The target is the transcriptional activator RfaH from Paracoccaceae.

Target sequence: MRDIAKNQPLPKDWYILLCKPNQNQIAERHLARMPVEIFMPYHMVSVRVGGQFRLQRRPLFAGYFFVGGKACDMPWRRIRTTPGISQVLGSVTHGPSKVPREVVEGLVHRCDADGMLVSYQDLSVGDRIKIKSGPFAEFVSRVEKIGEDARIHALLDFMGAQRRVAVDAGHVTKLD

Starting binder sequence: NKKEEKEYKEIRKEVIDIIDKKDVKKAKKIAKKLSKLILTSSPEFIKLYFKLFVKVKKFLPKNQ

Predicted starting complex, target first:
């Protein structure tokens, strides 16, 4: 069983698995026992149930998983026969299709430890933000750029000097 | 929001056109743009851009 301790680096290569309808949880359980990293982001959806709105936790990409590992170490035969998995995205000629690492890592950075996408914010360069956690918590700044890894780069005044900081999008709040 | 919806409709139209014309060069370009949109959009639009991204990735192997 892989140790999910903090500071472990993410796998270098990522791929997409397609699930059979409504079998994400079954597939996830079986994949968790393999020497691979899995990532399925979730988000909260407000749904109307009996005249009241309820928050429900739903997969962000229904029918898809990200799976990671070294290409040469991937147990493709076990993966393809896993209950709940319908196919590995790719071609016969070129094998499984790689996903750009920055896409998966960026989504991971937008999620908490349980894979839940934290509050959405429509952030753009120049927006005012408040940092919610870490050593710069409660600081207000403006977005200087949004990096390819989906981290927010902001310029803030700290201890009399300007400092550029990079924070996860889930750890800032957009100000009006 | 309306800004995101307008942008999505434009991107979807572009993806459809690229695939219809089998323009591999533009397909590679739009895949990079879709990757950035997936990272910066709201959850409902992330889903939509991801579906377009998968469609473009499937198209790319077929043209080689």
């Amino acid at each position: 069983m892989r140790d999910i301790a903090k500071n472990q680096p993410l796998p270098k290569d990522w791929y997409i698995l397609l699930c059979k309808p409504n079998q994400n949880q079954i597939a996830e359980r079986h994949l968790a026992r393999m020497p691979v990293e899995i990532f399925m982001p979730y988000h909260m959806v407000s749904v109307r149930v009996g005249g009241q709105f309820r928050l429900q936790r739903r997969p962000l990409f229904a029918g898809y998983f990200f799976v990671g590992g070294k290409a040469c170490d991937m147990p493709w035969r076990r993966i393809r026969t896993t209950p709940g998995i319908s196919q590995v995205l790719g071609s016969v000629t070129h094998g499984p299709s790689k996903v750009p690492r920055e896409v998966v890592e960026g989504l991971v950075h937008r999620c908490d430890a349980d894979g839940m996408l934290v509050s959405y914010q429509d952030l753009s360069v120049g927006d005012r933000i408040k940092i919610k956690s870490g050593p710069f918590a409660e600081f207000v700044s403006r977005v200087e750029k949004i990096g390819e890894d989906a981290r927010i780069h902001a310029l803030l005044d700290f201890m009399g000097a300007q400092r550029r900081v990079a924070v996860d999008a889930g750890h800032v709040t957009k100000l009006d | 929001n309306k800004k995101e919806e307008k942008e999505y409709k434009e991107i979807r139209k572009e993806v459809i056109d690229i695939i219809d014309k089998k323009d591999v060069k533009k397909a590679k370009k739009i895949a990079k743009k879709l990757s950035k949109l997936i990272l910066t959009s709201s959850p409902e639009f992330i889903k939509l851009y991801f579906k377009l991204f998968v469609k473009v990735k499937k198209f790319l192997p077929k043209n080689q």

Every structure and binding outcome here is a computed prediction, and nothing was measured.

The binder's third helix meets the target's Phe61 through Ile46, Leu60 through Lys47, and Ile16, Phe61, Tyr64 and Phe66 through Phe50. Is a variant with I46L, K47F and F50Y predicted to bind less or more avidly?

Result: Less avidly. No reliable bound structure emerges, and no single substitution can be blamed. The starting binder remains the working design.

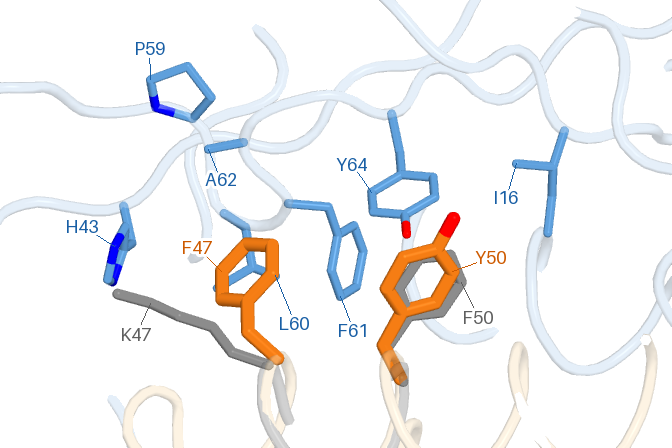
F50Y and K47F, laid onto the earlier pose near target Leu60, Phe61 and Tyr64, with old side chains gray, new ones orange and target residues blue. In every panel, a dashed line is a polar contact in that particular model; some don't hold up in repeat predictions, and the text doesn't count them.

Binder Lys57, in helix 3, hydrogen-bonds to the backbone of target Lys98. Would K57M hurt the binder's grip?

Result: No, predicted binding improves greatly, and K57M is kept. Methionine only brushes the target's Leu89, Ser97, Lys98 and Val99. An uncharged chain may suit this partly greasy spot, though such light contacts hardly explain so large a gain.

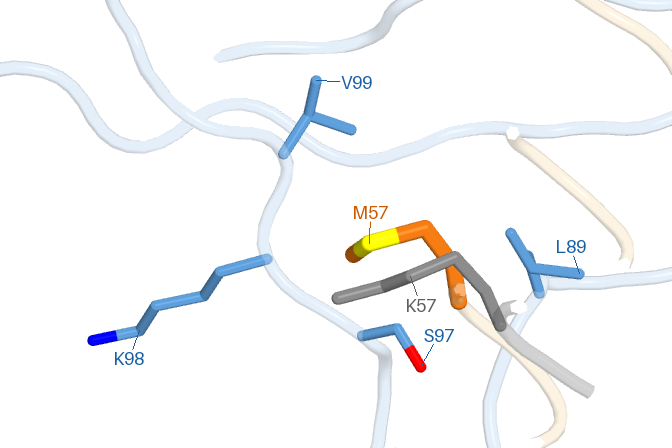
K57M beside target Leu89, Ser97, Lys98 and Val99.

Binder Lys3, in helix 1, has no lasting target contact, Pro43 rests on target Leu117, and Phe50 sits in its aromatic patch. Is combining K3R, P43I and F50W harmful or helpful?

Result: Very harmful, the prediction suggests, with no trustworthy placement on the target. Tryptophan may be too bulky, but its effect is not isolated.

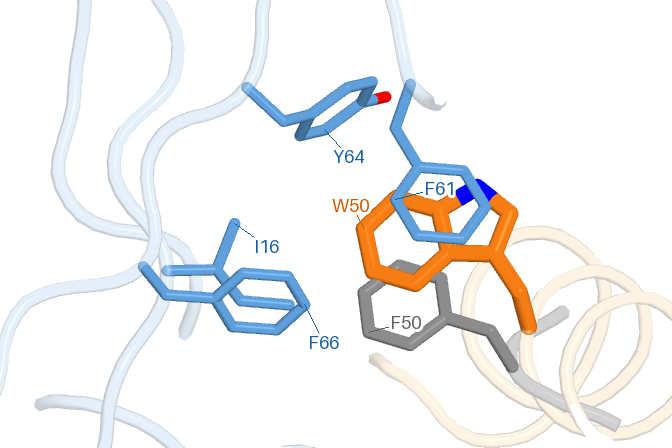
F50W among target Ile16, Phe61, Tyr64 and Phe66.

Binder Ser35, in helix 2, grazes target Val103, while Ile46 and Pro61 touch the target's Phe61 and His94 respectively. Would S35I, I46T and P61A together be a step backward?

Result: No, a predicted step forward, and all three join the working design. Ile35 lies against target Pro100, Glu102 and Val103, Thr46 keeps Phe61 and hydrogen-bonds to Arg110, and Ala61 meets Gly90. Added nonpolar contact and the new bond could both help, but the credit cannot be divided.

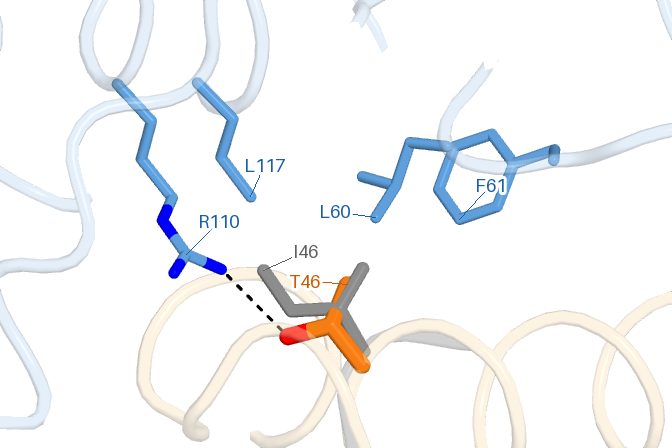
I46T near target Phe61 and Arg110.

Binder Glu44, in helix 3, makes no steady target contact. Would ordering E44K give me a better binder?

Result: No, an equivalent one by prediction, so Glu44 stays. The lysine also stays clear of the target, probably why reversing the charge matters little.

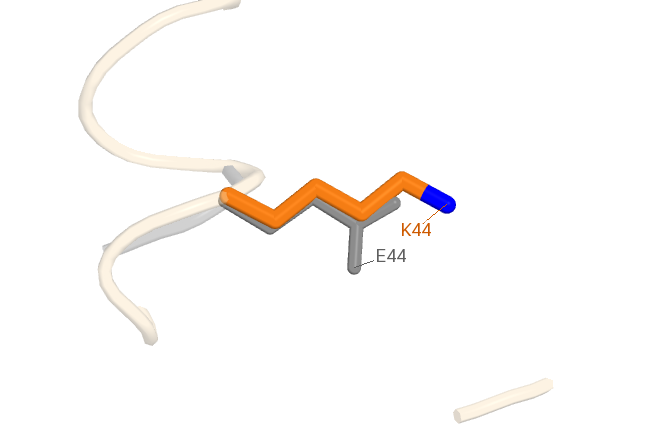
E44K, with no target residue close enough to draw.

Binder Lys36, in helix 2, forms a salt bridge with target Glu148. Does K36S bind less or more avidly than the working design?

Result: About equally, as modelled, and it is not adopted. Serine still touches Glu148 without the salt bridge, suggesting that the charge pair adds little.

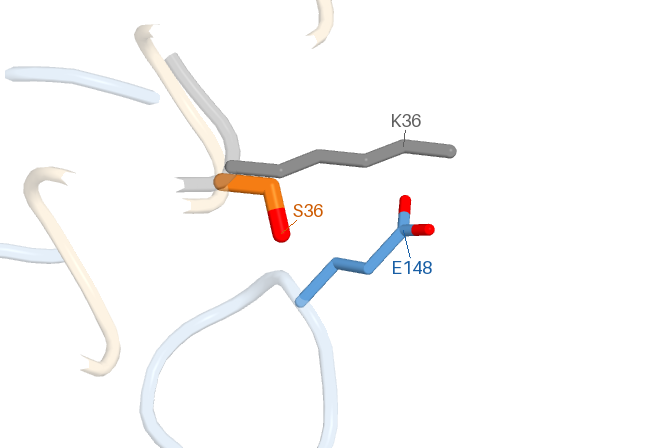
K36S beside target Glu148.

Ser41, in the loop between the binder's second and third helices, makes a backbone hydrogen bond to target Arg110. Would S41G loosen the binder's hold?

Result: No, binding is expected to hold steady, and Ser41 stays. Glycine keeps the bond, which needs no side chain.

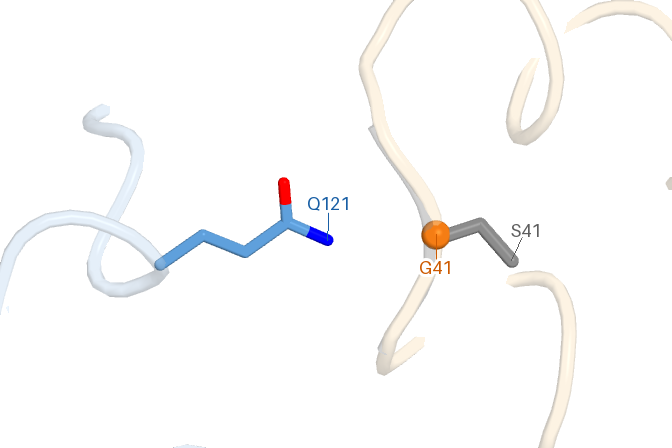
S41G near target Gln121.

Is S41N, a larger polar side chain at that same link to Arg110, harmful or helpful?

Result: Neither, in the model, so it is set aside. The backbone bond again survives, apparently indifferent to this side chain.

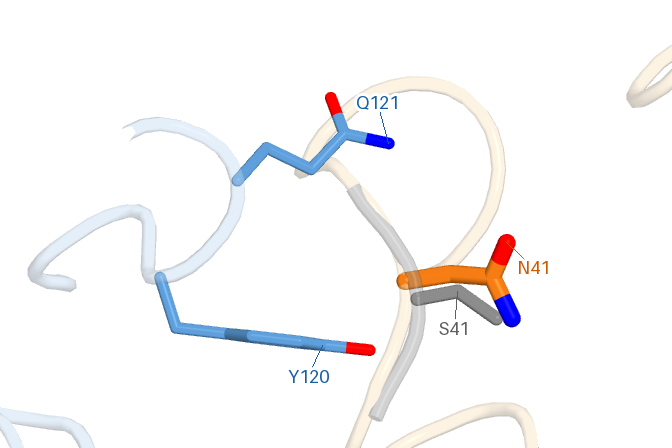
S41N near target Tyr120 and Gln121.

Binder Glu14, in helix 1, has no regular partner on the target. Would E14D be a step backward?

Result: No, the prediction is more like standing still, and Glu14 remains. Aspartate keeps the charge and likewise stays off the interface.

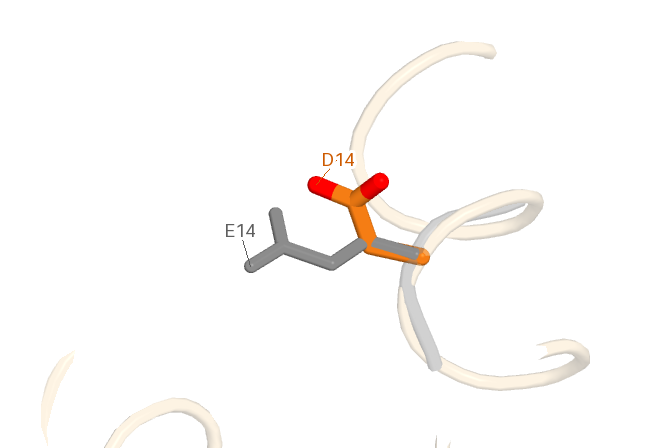
E14D, with no target residue in drawing range.

Binder Pro43, at the start of helix 3, touches target Leu117. Would ordering P43I alone give me a better binder?

Result: Yes, a better predicted binder, which becomes the working design. Isoleucine meets the target's His43 and Ser119, while binder Ile38, Thr40 and Lys47 gain contacts with Val103, Glu148 and His43 respectively. The branched chain probably fills this edge more fully, and seems unlikely to have caused the earlier loss alongside K3R and F50W.

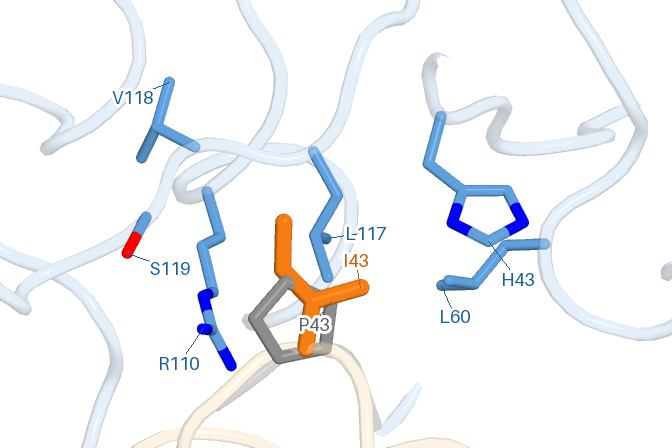
P43I near target His43, Leu117 and Ser119.

Binder Lys36 pairs with target Glu148, and Ala61 touches Gly90. In helix 2, binder Leu39 nestles against Gly106, Leu107 and Asp149, its backbone bonding to Arg110 and Tyr120. Do K36R, L39S and A61D together bind less or more avidly?

Result: Less avidly, by prediction, so all are dropped. Ser39 makes only glancing contacts and loses those backbone bonds, Arg36 forms no salt bridge, and Asp61 adds a hydrogen bond to target Ser97. Losing leucine's nonpolar bulk is a plausible but unproven cause.

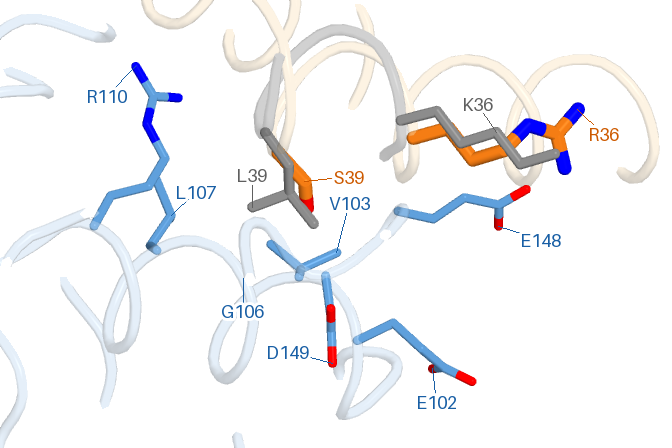
L39S and K36R near target Gly106, Leu107, Arg110 and Glu148.

Binder Lys36 and Ser41 engage target Glu148 and Arg110, and Phe50 occupies the aromatic patch. Would K36N, S41A and F50L together hurt the grip?

Result: Yes, modelled binding weakens, and none is kept. Asn36 leaves the target and Ala41 retains the backbone bond. Leu50 touches Phe61 and Leu107 but gives up Ile16, Tyr64 and Phe66. Since positions 36 and 41 tolerated other substitutions, the missing ring is the likeliest culprit.

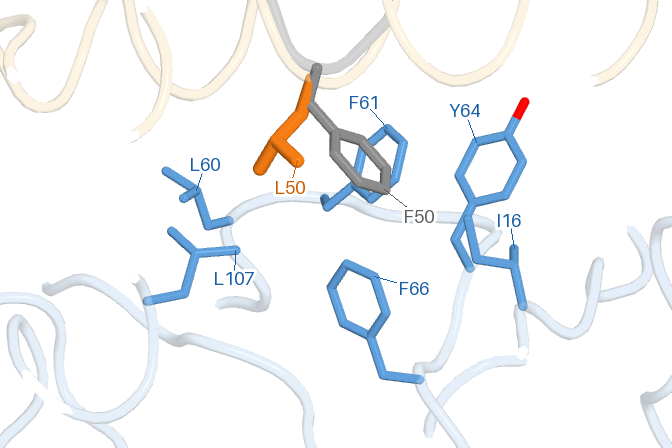
F50L among target Ile16, Phe61, Tyr64, Phe66 and Leu107.

Binder Lys47 now lies along target His43 and Leu60. Is K47Q harmful or helpful?

Result: Neither, as computed, so Lys47 stays. Glutamine hydrogen-bonds to His43 and the Leu60 backbone, but binder Leu39 and Thr40 lose contact with target Asp149 and Glu148. The gains and losses may cancel.

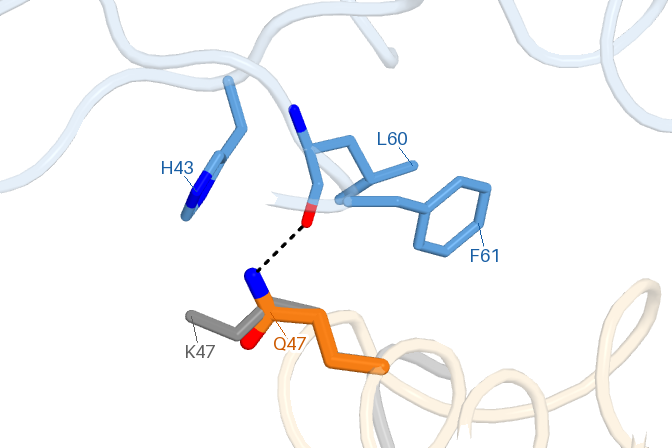
K47Q beside target His43 and Leu60.

Binder Thr46 touches target Phe61 and hydrogen-bonds to Arg110. Would T46Y be a step backward?

Result: Yes, predicted binding worsens sharply, and Thr46 remains. Tyrosine contacts Phe61, Leu107 and Arg110 but lacks the hydrogen bond, while binder Ile35 and Lys36 lose touch with target Glu102 and Glu148. The large ring probably crowds the site and nudges helix 2 away.

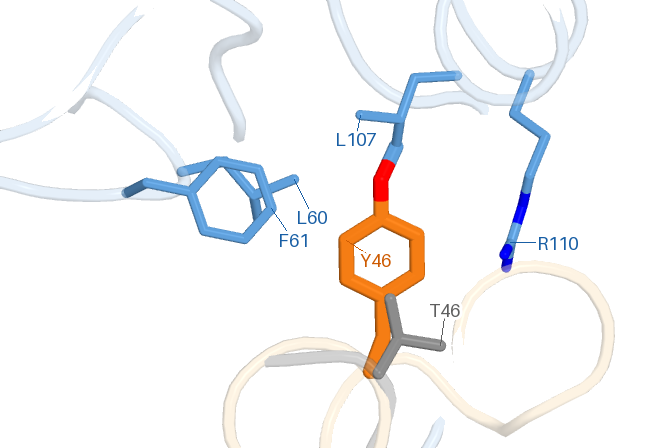
T46Y near target Phe61, Leu107 and Arg110, with the old binder laid onto the new pose.

Binder Phe50 still spans target Ile16, Phe61, Tyr64 and Phe66. Would ordering F50A give me a better binder?

Result: No, a far worse one is predicted, and it is discarded. Alanine reaches only Leu60 and Phe61, and the binder shifts on the target. A methyl group presumably cannot fill the space that anchors helix 3.

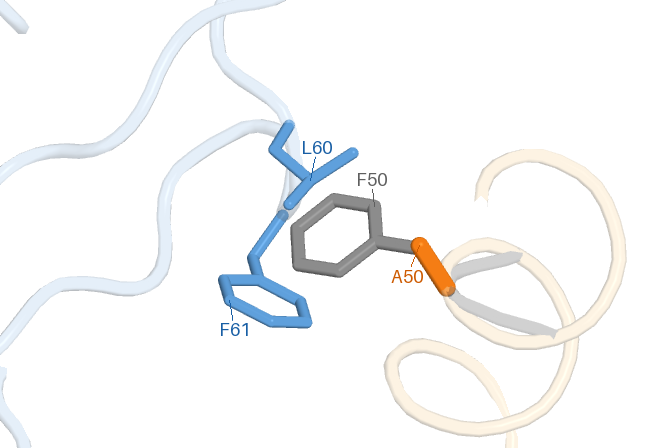
F50A near target Leu60 and Phe61, with the old binder laid onto the new pose.

The binder's loop residue Ser42 skims target Arg110, Thr46 bonds to it, and Phe50 fills the aromatic patch. Do S42G, T46A and F50D together bind less or more avidly?

Result: Far less avidly, the model suggests, with no dependable bound arrangement, so none carries forward. A charge in a hydrophobic site is probably costly, though the other substitutions may contribute.

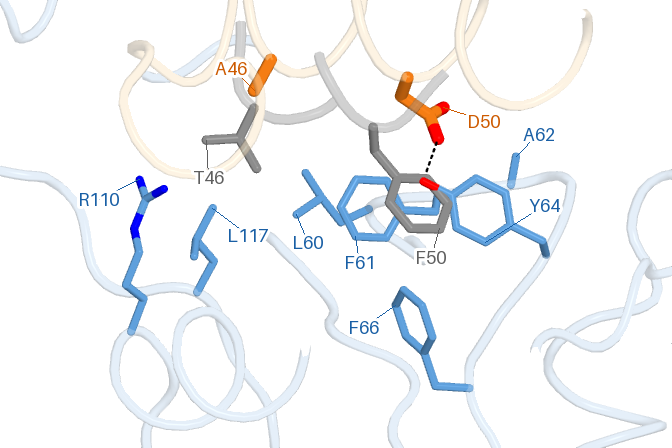
F50D and T46A near target Phe61, Tyr64, Phe66 and Arg110.

Would F50Y alone, adding a hydroxyl to the ring that meets target Ile16, Phe61, Tyr64 and Phe66, hurt the grip?

Result: Yes, it is expected to weaken binding, so Phe50 stays. Tyrosine keeps the aromatic neighbours but loses Ile16, and binder Met57 loses target Val99. The hydroxyl seems too polar or too long for this site.

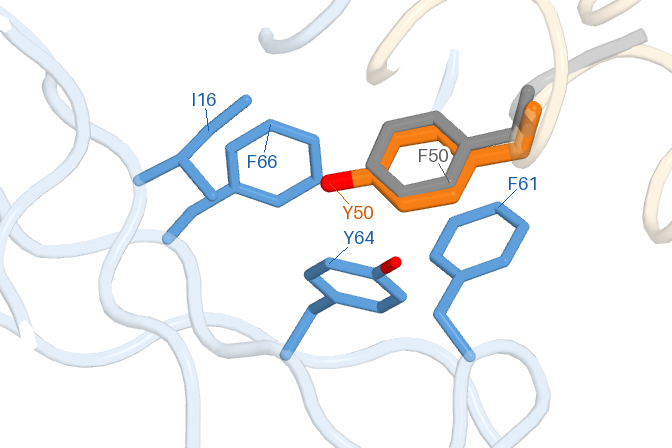
F50Y among target Ile16, Phe61, Tyr64 and Phe66.

Is K47I, replacing the binder lysine that touches target His43 and Leu60, harmful or helpful?

Result: Neither, by prediction, and it is not taken up. Isoleucine keeps only Leu60. As with glutamine, the positive charge appears dispensable.

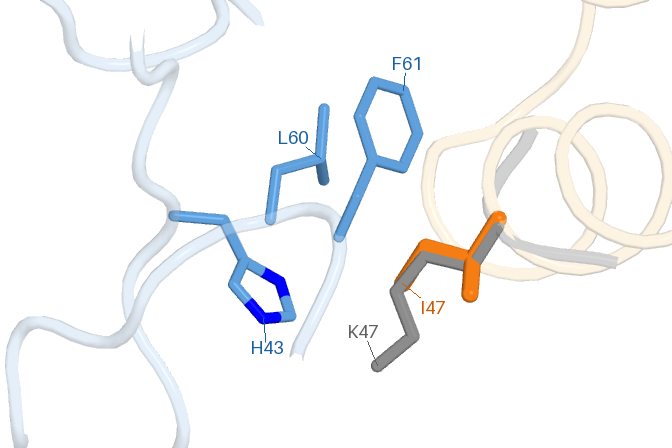
K47I near target His43 and Leu60.

Binder Phe53, in helix 3, rests against target Pro100 and Val103. Would F53K be a step backward?

Result: Yes, predicted binding falls steeply, and Phe53 is retained. Lysine scarcely reaches Pro100, and binder Ile38 and Ala61 lose target Val103 and Gly90. A flexible, charged chain is probably a poor cover for this nonpolar surface.

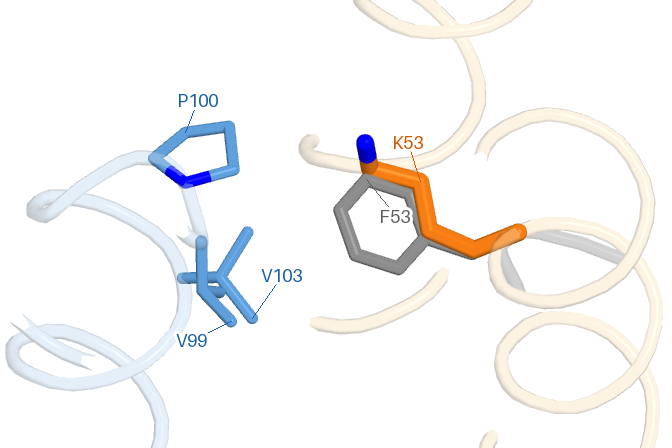
F53K near target Val99, Pro100 and Val103.

The best design overall carries S35I, P43I, I46T, K57M and P61A, and is predicted to bind far better than the start.

Final binder sequence: NKKEEKEYKEIRKEVIDIIDKKDVKKAKKIAKKLIKLILTSSIEFTKLYFKLFVKVMKFLAKNQ

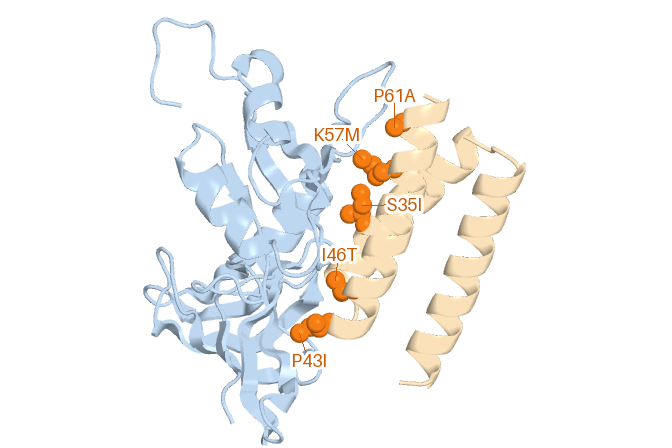
The final complex, with the target pale blue, the binder pale orange and side chains that differ from the start as orange spheres.

For this target, the predictions favor a largely nonpolar face on the binder's second and third helices. They favor phenylalanine at 50, against target Ile16, Phe61, Tyr64 and Phe66, and at 53, over Pro100 and Val103. Methionine at 57, near Leu89 and Val99, and isoleucine at 43, near His43 and Ser119, each improve predicted binding alone. Isoleucine at 35, leucine at 39, a compact threonine at 46 and alanine at 61 also appear suitable, on evidence from combined substitutions.

Target Arg110 is met by Thr46 and the binder backbone at 38, 39 and 41. Binder positions 14, 36, 41, 44 and 47 tolerate the single substitutions tried, and extra hydrogen bonds or salt bridges need not bring a gain. The predictions argue against shrinking Phe50 or making it polar, putting a bulky ring at 46, or placing a charge at 53.